Student: How does a nanobody grip a surface where hydrophobic side chains on strands lie beside charged groups and polar loops? Our target is a tRNA synthetase RNA-binding protein from Alphaproteobacteria.

Its sequence is: MAEDAPERIRIDKWLWHARFCKTRGLAQELVQGKRVRVNGLRVEKPGRAIGPGDVLTLRIGADTRLVRVLGCGTRRGPASEAQELYELVEAGA

The starting nanobody is: QLQLVESGGGLVQAGGSMRLSCAASRNVDTLSLGWHRQAPGKQRELVAKIFFRHPRYADSVKGRFTISRDNTKNTVYLQMNSLKVEDTAVYYCAAFNHIRDKEYWGQGTQVTVSS

Folding the sequences together gives this model.
């Protein structure tokens, strides 16, 4: 039977699914470190729910990117699957 | 180099409505746009902001004010309904570039609500 992708998931899980972070723990640290905005608002709770249509601001290392969430996925798959979960809107530096 | 120019302010009776506009000199599609206000003797405060299609409002204006944007005109609007005397302030247009961490401000427009 086909699995349905969830409509929304925790942002820490999404960052891990989308391969912005190698582990859920690193994703939690990124969010708790105020490195993430959702729809222009800084978020600190790794359990904040997100889903398609949300625009994230991600500051990872020296890079800052705006990404639009396209999907939540059902697992952390290979890079090609992860890249389908978002589109790059803008990148700096 | 981003210029913001507010218009639409003036005098209005309590209970009335007013629409503010802010024209940007360049493309603002990926910027957060918003309105802040400053009453005499008070600190400047956020009124409303919008990032893509996601508006947010100060509690004091929820249900009365609506922010919107028209990216084809590089313009953000603030529709103010059910105005109160305490809404009297200078209203400033603001833009924020999340990539560059840079703020831009207009010169402000006076809104006066009379009883």
């Amino acid at each position: 039977m086909a699995e349905d992708a969830p409509e929304r998931i925790r942002i820490d899980k999404w960052l891990w699914h989308a391969r912005f972070c190698k582990t859920r723990g690193l994703a939690q640290e990124l969010v708790q470190g105020k490195r993430v905005r959702v729809n222009g608002l800084r978020v600190e709770k790794p359990g904040r729910a997100i889903g398609p249509g949300d625009v994230l601001t991600l500051r990872i290392g020296a890079d800052t990117r705006l990404v639009r969430v396209l999907g939540c996925g059902t697992r952390r798959g290979p890079a090609s699957e992860a890249q389908e979960l978002y589109e790059l809107v803008e990148a700096g530096a | 180099q981003l210029q913001l120019v507010e218009s639409g302010g003036g005098l209005v009776q309590a209970g009335g409505s007013m629409r503010l506009s802010c024209a940007a000199s360049r493309n603002v599609d990926t910027l957060s746009l918003g309105w802040h206000r400053q009453a005499p003797g008070k600190q400047r405060e956020l009124v409303a902001k919008i990032f893509f299609r996601h508006p947010r409002y100060a509690d004091s204006v929820k249900g009365r004010f609506t922010i919107s944007r028209d990216n084809t005109k590089n313009t953000v609007y603030l529709q103010m309904n059910s105005l109160k005397v305490e809404d009297t302030a200078v209203y400033y247009c603001a833009a924020f570039n999340h990539i560059r961490d840079k703020e831009y401000w207009g010169q402000g427009t006076q809104v006066t609500v009379s009883s």

Tutor: Every structure and outcome here comes from a computer prediction, with nothing measured in a lab. Numbering runs sequentially along each chain, without an antibody scheme.

Initially, the binder's CDR2 sets F51, F52 and H54 against the target patch formed by N39, G40, V55 and L66. In CDR3, H98 meets target R37 and G40, while I99 lies against target residues 64–66 and 90–92. In CDR1, T30 hydrogen-bonds to target E90.

Student: What happens in the first trial, with K49Q+F52V in the binder?

Tutor: The modelled interaction gets much weaker. K49 only grazed target G40 and L41, while F52 rested on target V55. The variant has no reliable placement. Losing the aromatic ring may be costly, but the pair doesn't separate the causes.

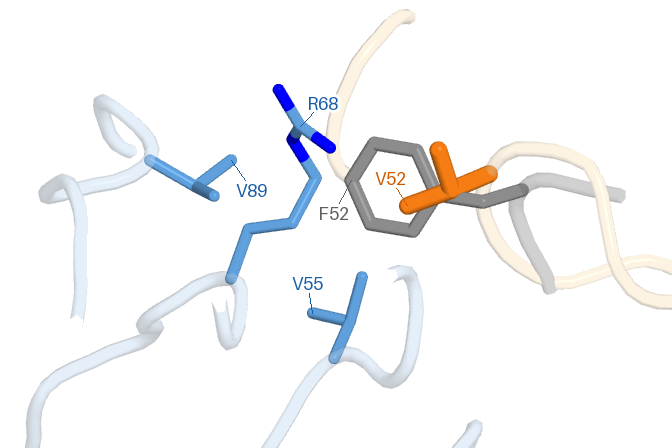
F52V is shown near target V55, R68 and V89, with the old side chain gray, the new one orange and target residues blue. Throughout, dashed lines are the polar contacts of just the one model drawn; the description keeps to bonds found in a majority of the models.

Student: And R56W+I99E, again on the starting design?

Tutor: The calculation strongly disfavors it and settles on no dependable complex. R56 only brushed target L41, whereas I99 nestled among target residues including L66, E90 and A91. Glutamate would bring negative charge near both nonpolar groups and an acid, a plausible penalty, though the bulky tryptophan may contribute.

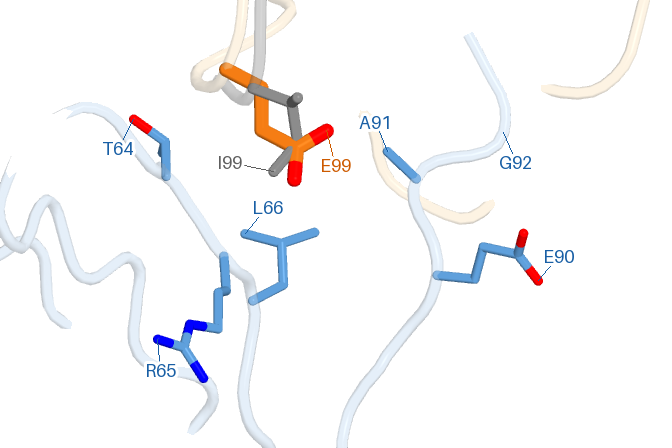
I99E is shown with target T64, R65, L66, E90, A91 and G92.

Student: How does F51H+H98T fare?

Tutor: It is predicted to weaken binding greatly. F51 covered target N39, G40, V55 and L66, and H98 touched target R37 and G40. The new contacts are uncertain, but a smaller, more polar ring at 51 and a shorter side chain at 98 could both cover less surface.

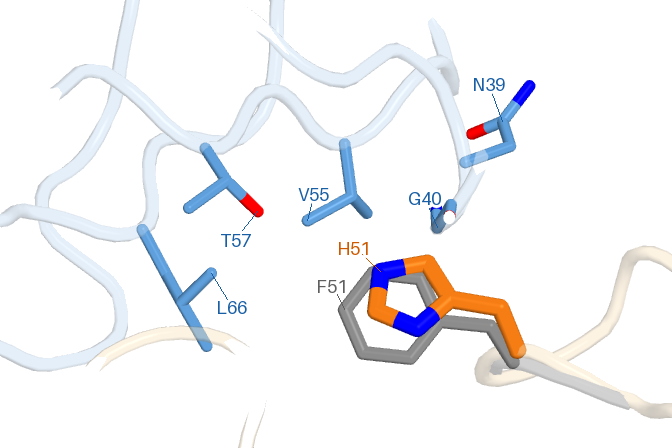
F51H is laid onto the earlier design's pose beside target N39, G40, V55, T57 and L66.

Student: What about D29R+H54F?

Tutor: This pair is favored by the calculation and becomes the current lead. D29 had no steady partner, while R29 brushes target V89. F54 stays against target N39 but gives up histidine's hydrogen bond to it. Binder T30 now also leans on target E90, and binder F96 takes over from H98 against target R37. The N39 hydrogen bond appears dispensable here, though neither replacement can be credited alone.

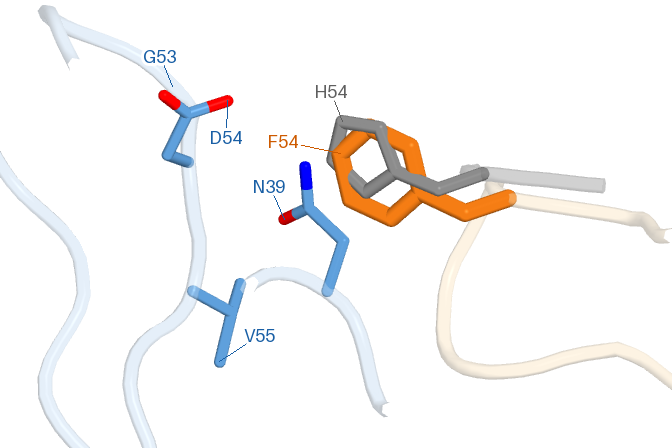
H54F is shown beside target N39, G53, D54 and V55.

Student: What does F52T do to that lead?

Tutor: The modelled interaction gets far weaker. The ring that lay on target V55 is gone, and the binder can't be placed with confidence. Threonine may be too small or too polar for that spot.

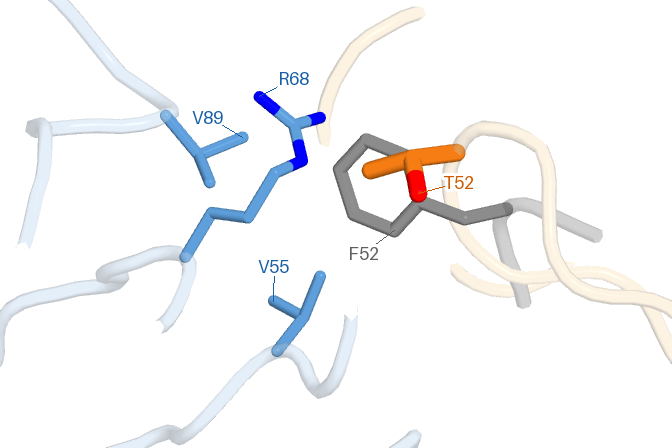
F52T is shown near target V55, R68 and V89.

Student: And F52I?

Tutor: It is also strongly disfavored, with no trustworthy arrangement. Isoleucine is hydrophobic, so greasiness alone seems insufficient against target V55. Valine, threonine and isoleucine all branch close to the backbone, and I infer that phenylalanine's reach or flat face matters.

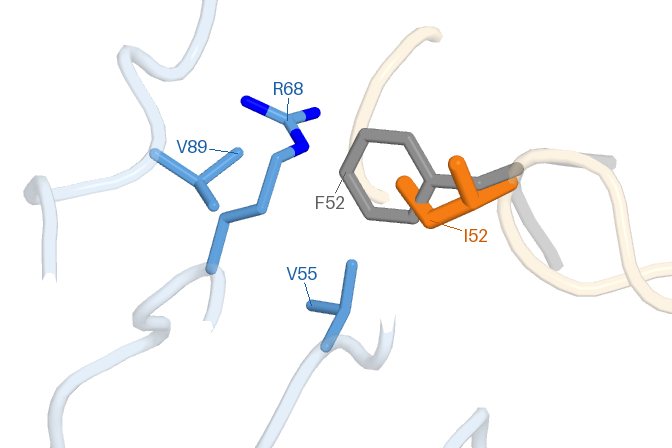
F52I is shown with target V55, R68 and V89.

Student: What comes of R56Y?

Tutor: It is predicted to strengthen binding and joins the current lead. R56 had come to rest on target L41, and tyrosine keeps that partner. An uncharged ring probably suits leucine better than arginine does. Elsewhere, target R37 loses its contact with binder F96 and now has the like-charged binder K49 nearby, so the gain comes despite some apparent costs.

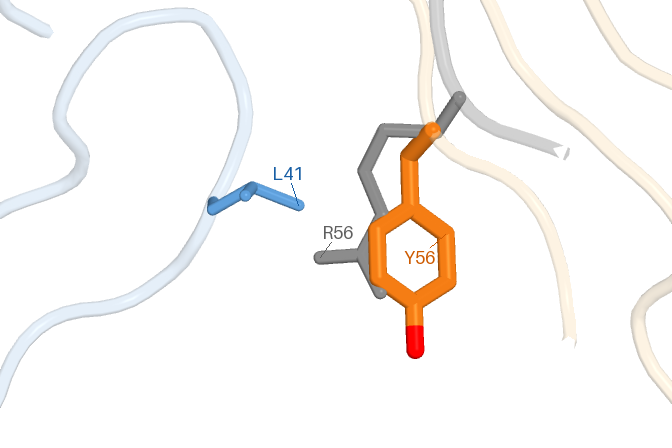
R56Y is shown beside target L41.

Student: With Y56 in place, how does F51S+I99L do?

Tutor: The calculation disfavors it heavily, leaving the binding geometry unresolved. Serine removes the ring that spanned target N39, G40, V55 and L66. Leucine stays hydrophobic but changes the shape that met target T64, R65 and residues 90–92. The first change is chemically more drastic, but this trial can't apportion the loss.

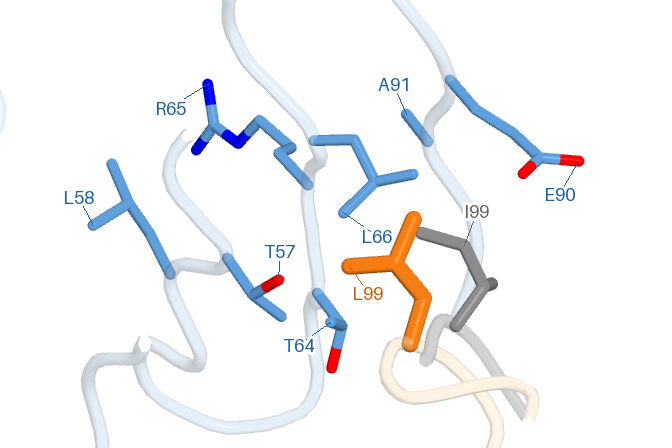
I99L is laid onto the earlier design's pose near target T64, R65, L66, E90 and A91.

Student: And the aromatic replacements F51Y+H98W?

Tutor: They are predicted to weaken binding sharply, and no convincing complex emerges. Tyrosine adds a hydroxyl where F51 fitted against target V55 and L66, while tryptophan enlarges a residue lying against target G40. Either could crowd the interface.

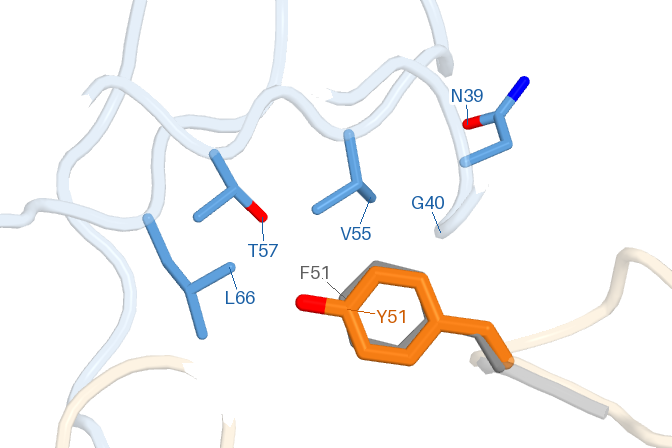
F51Y is shown with target N39, G40, V55, T57 and L66.

Student: What is the result for F51K+F54T?

Tutor: The modelled interaction gets much weaker, and the new contacts can't be trusted. Lysine would bring a charge toward target V55 and L66, and threonine removes the ring from target N39. Both plausibly cost close packing.

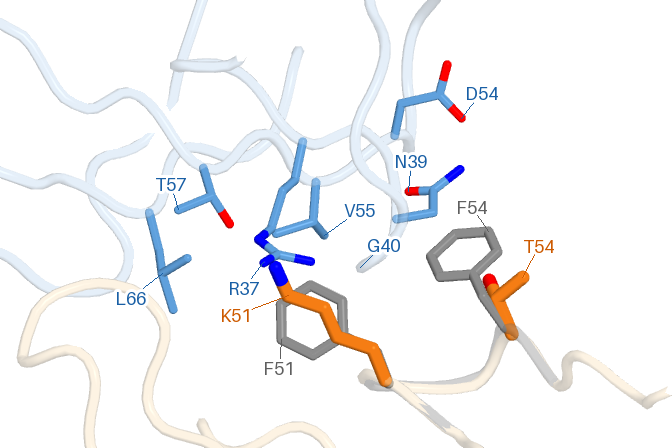
F51K+F54T is laid onto the earlier design's pose near target N39, G40, V55 and L66.

Student: How about S32D+N97D?

Tutor: The modelled interaction gets stronger, and both replacements enter the current lead. Neither original residue had a steady target contact. D32 now just grazes target G40, and D97 still has no partner.

The larger changes lie elsewhere. Binder R29 and K49 gain hydrogen bonds to the target backbone at E90 and G40, respectively, and binder F52 reaches target L66. Meanwhile, binder T30 loses its hydrogen bond to target E90, and binder H98 and I99 leave target G40 and T64, respectively. The aspartates may shift the loops, but their own contacts don't explain the gain.

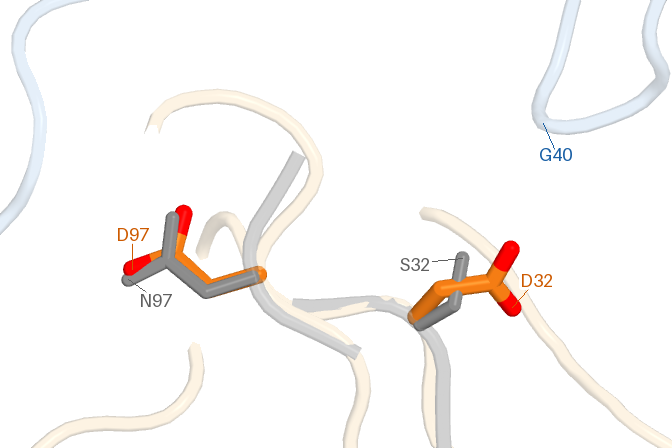
S32D+N97D is shown with target G40.

Student: From there, what does T30D+F54S do?

Tutor: It is strongly disfavored by the calculation. T30 rested on target L66, whereas D30 touches target A91. S54 keeps contact with target N39 and adds a hydrogen bond to it. Binder K49 gains contact with target L41, but binder R29 loses its bond to the target's E90 backbone. Repulsion between D30 and that glutamate, or the missing ring at 54, may outweigh the new hydrogen bond.

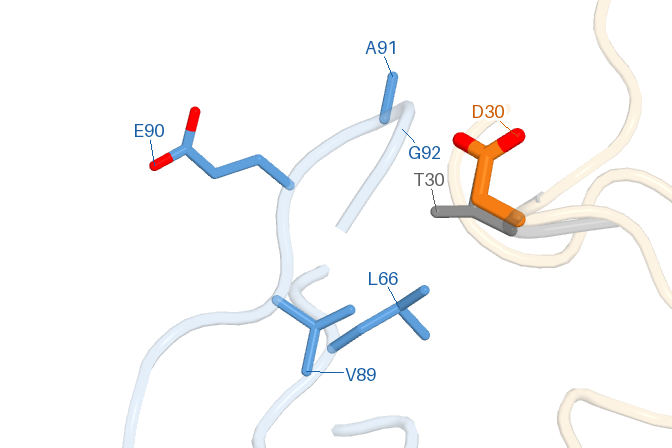
T30D is shown near target L66, V89, E90, A91 and G92.

Student: And H98M by itself?

Tutor: Predicted binding is essentially unchanged, so the current lead keeps histidine. H98 lies against target R37, and methionine touches that residue plus target G40 and T57. Touching more of the target doesn't necessarily improve a design.

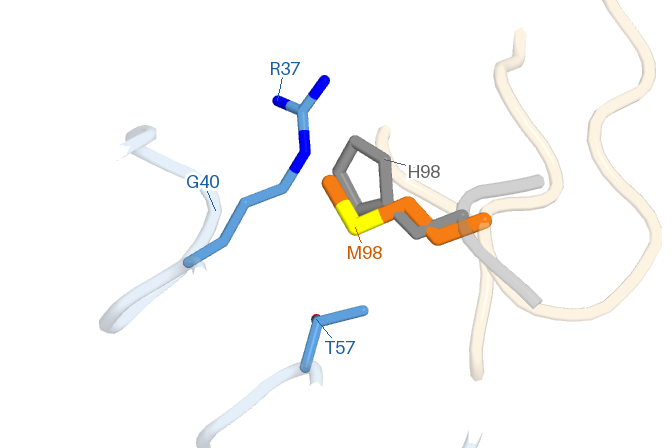
H98M is shown with target R37, G40 and T57.

Student: What about F51S alone?

Tutor: It is predicted to weaken binding greatly. Without the ring across target N39, G40, V55 and L66, the binder finds no reliable position. This isolates F51 as important, and suggests that the earlier F51S+I99L result says little about leucine.

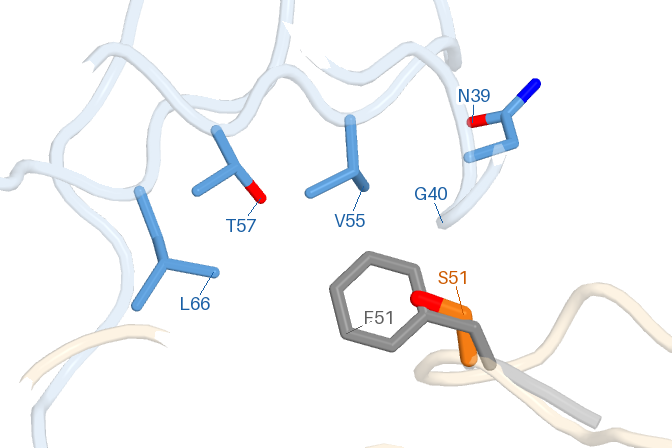
F51S is shown beside target N39, G40, V55, T57 and L66.

Student: How does T30D+K49F compare with the current lead?

Tutor: The calculation strongly disfavors it and offers no dependable pose. Phenylalanine removes K49's positive charge near target R37, but it can't make lysine's hydrogen bond to the target's G40 backbone. Aspartate again replaces the threonine on target L66. Both trials containing T30D fare badly, though neither isolates it.

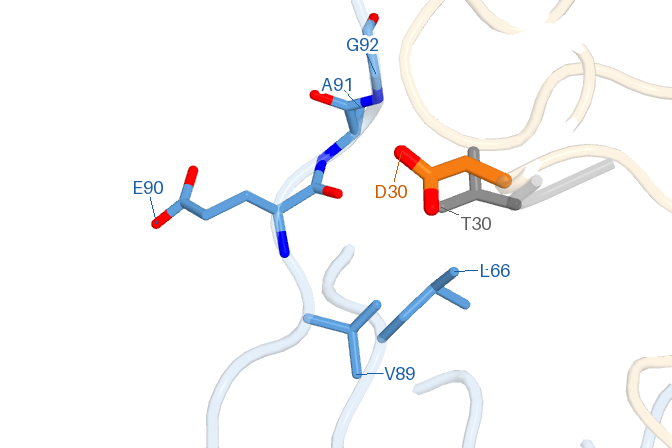
T30D is laid onto the earlier design's pose near target L66, V89, E90, A91 and G92.

Student: And T30Y+I99N?

Tutor: The modelled interaction gets far weaker. Position 30 trades target L66 for target residues 89–92. I99 touched target L66 and A91, but asparagine keeps only A91. Binder R29 also loses its backbone hydrogen bond to target E90. Reduced hydrophobic cover on L66 is one plausible cause.

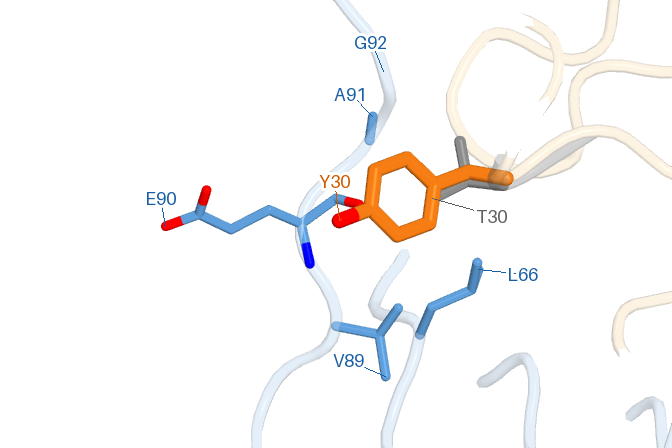
T30Y is shown with target L66, V89, E90, A91 and G92.

Student: Which design is best overall?

Tutor: The one carrying D29R+S32D+H54F+R56Y+N97D, whose interface is confidently modelled and whose predicted binding is far stronger than at the start.

Its sequence is: QLQLVESGGGLVQAGGSMRLSCAASRNVRTLDLGWHRQAPGKQRELVAKIFFRFPYYADSVKGRFTISRDNTKNTVYLQMNSLKVEDTAVYYCAAFDHIRDKEYWGQGTQVTVSS

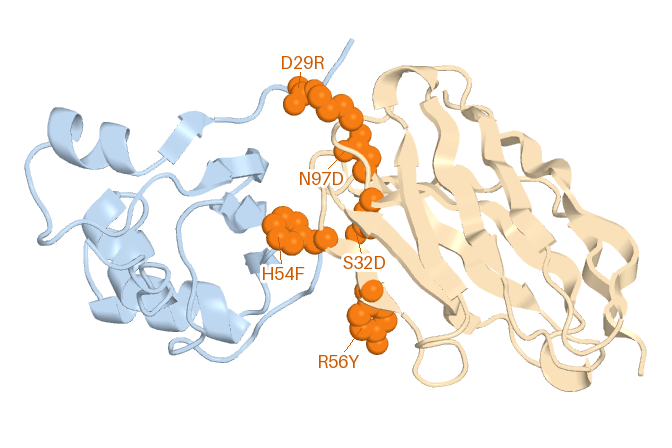
The whole final complex is shown with the target pale blue, the binder pale orange and side chains that differ from the start as orange spheres.

Student: So what does this target want from a binder?

Tutor: The predictions favor an aromatic CDR2. The clearest evidence supports phenylalanines at 51 and 52 over target V55 and L66, and tyrosine at 56 against target L41.

Paired replacements give more tentative support to F54 against target N39, T30 and I99 against target L66, and aspartates at 32 and 97. The favored design also uses long hydrogen-bond donors, R29 and K49, to reach the target backbone at E90 and G40. Binder position 98 accepts histidine or methionine.

The predictions argue against swapping the rings at 51 and 52 for small or branched side chains and, less certainly, against aspartate or tyrosine at 30 and polar residues at 99. They favor keeping the target's hydrophobic patch covered, with hydrogen bonds around its rim.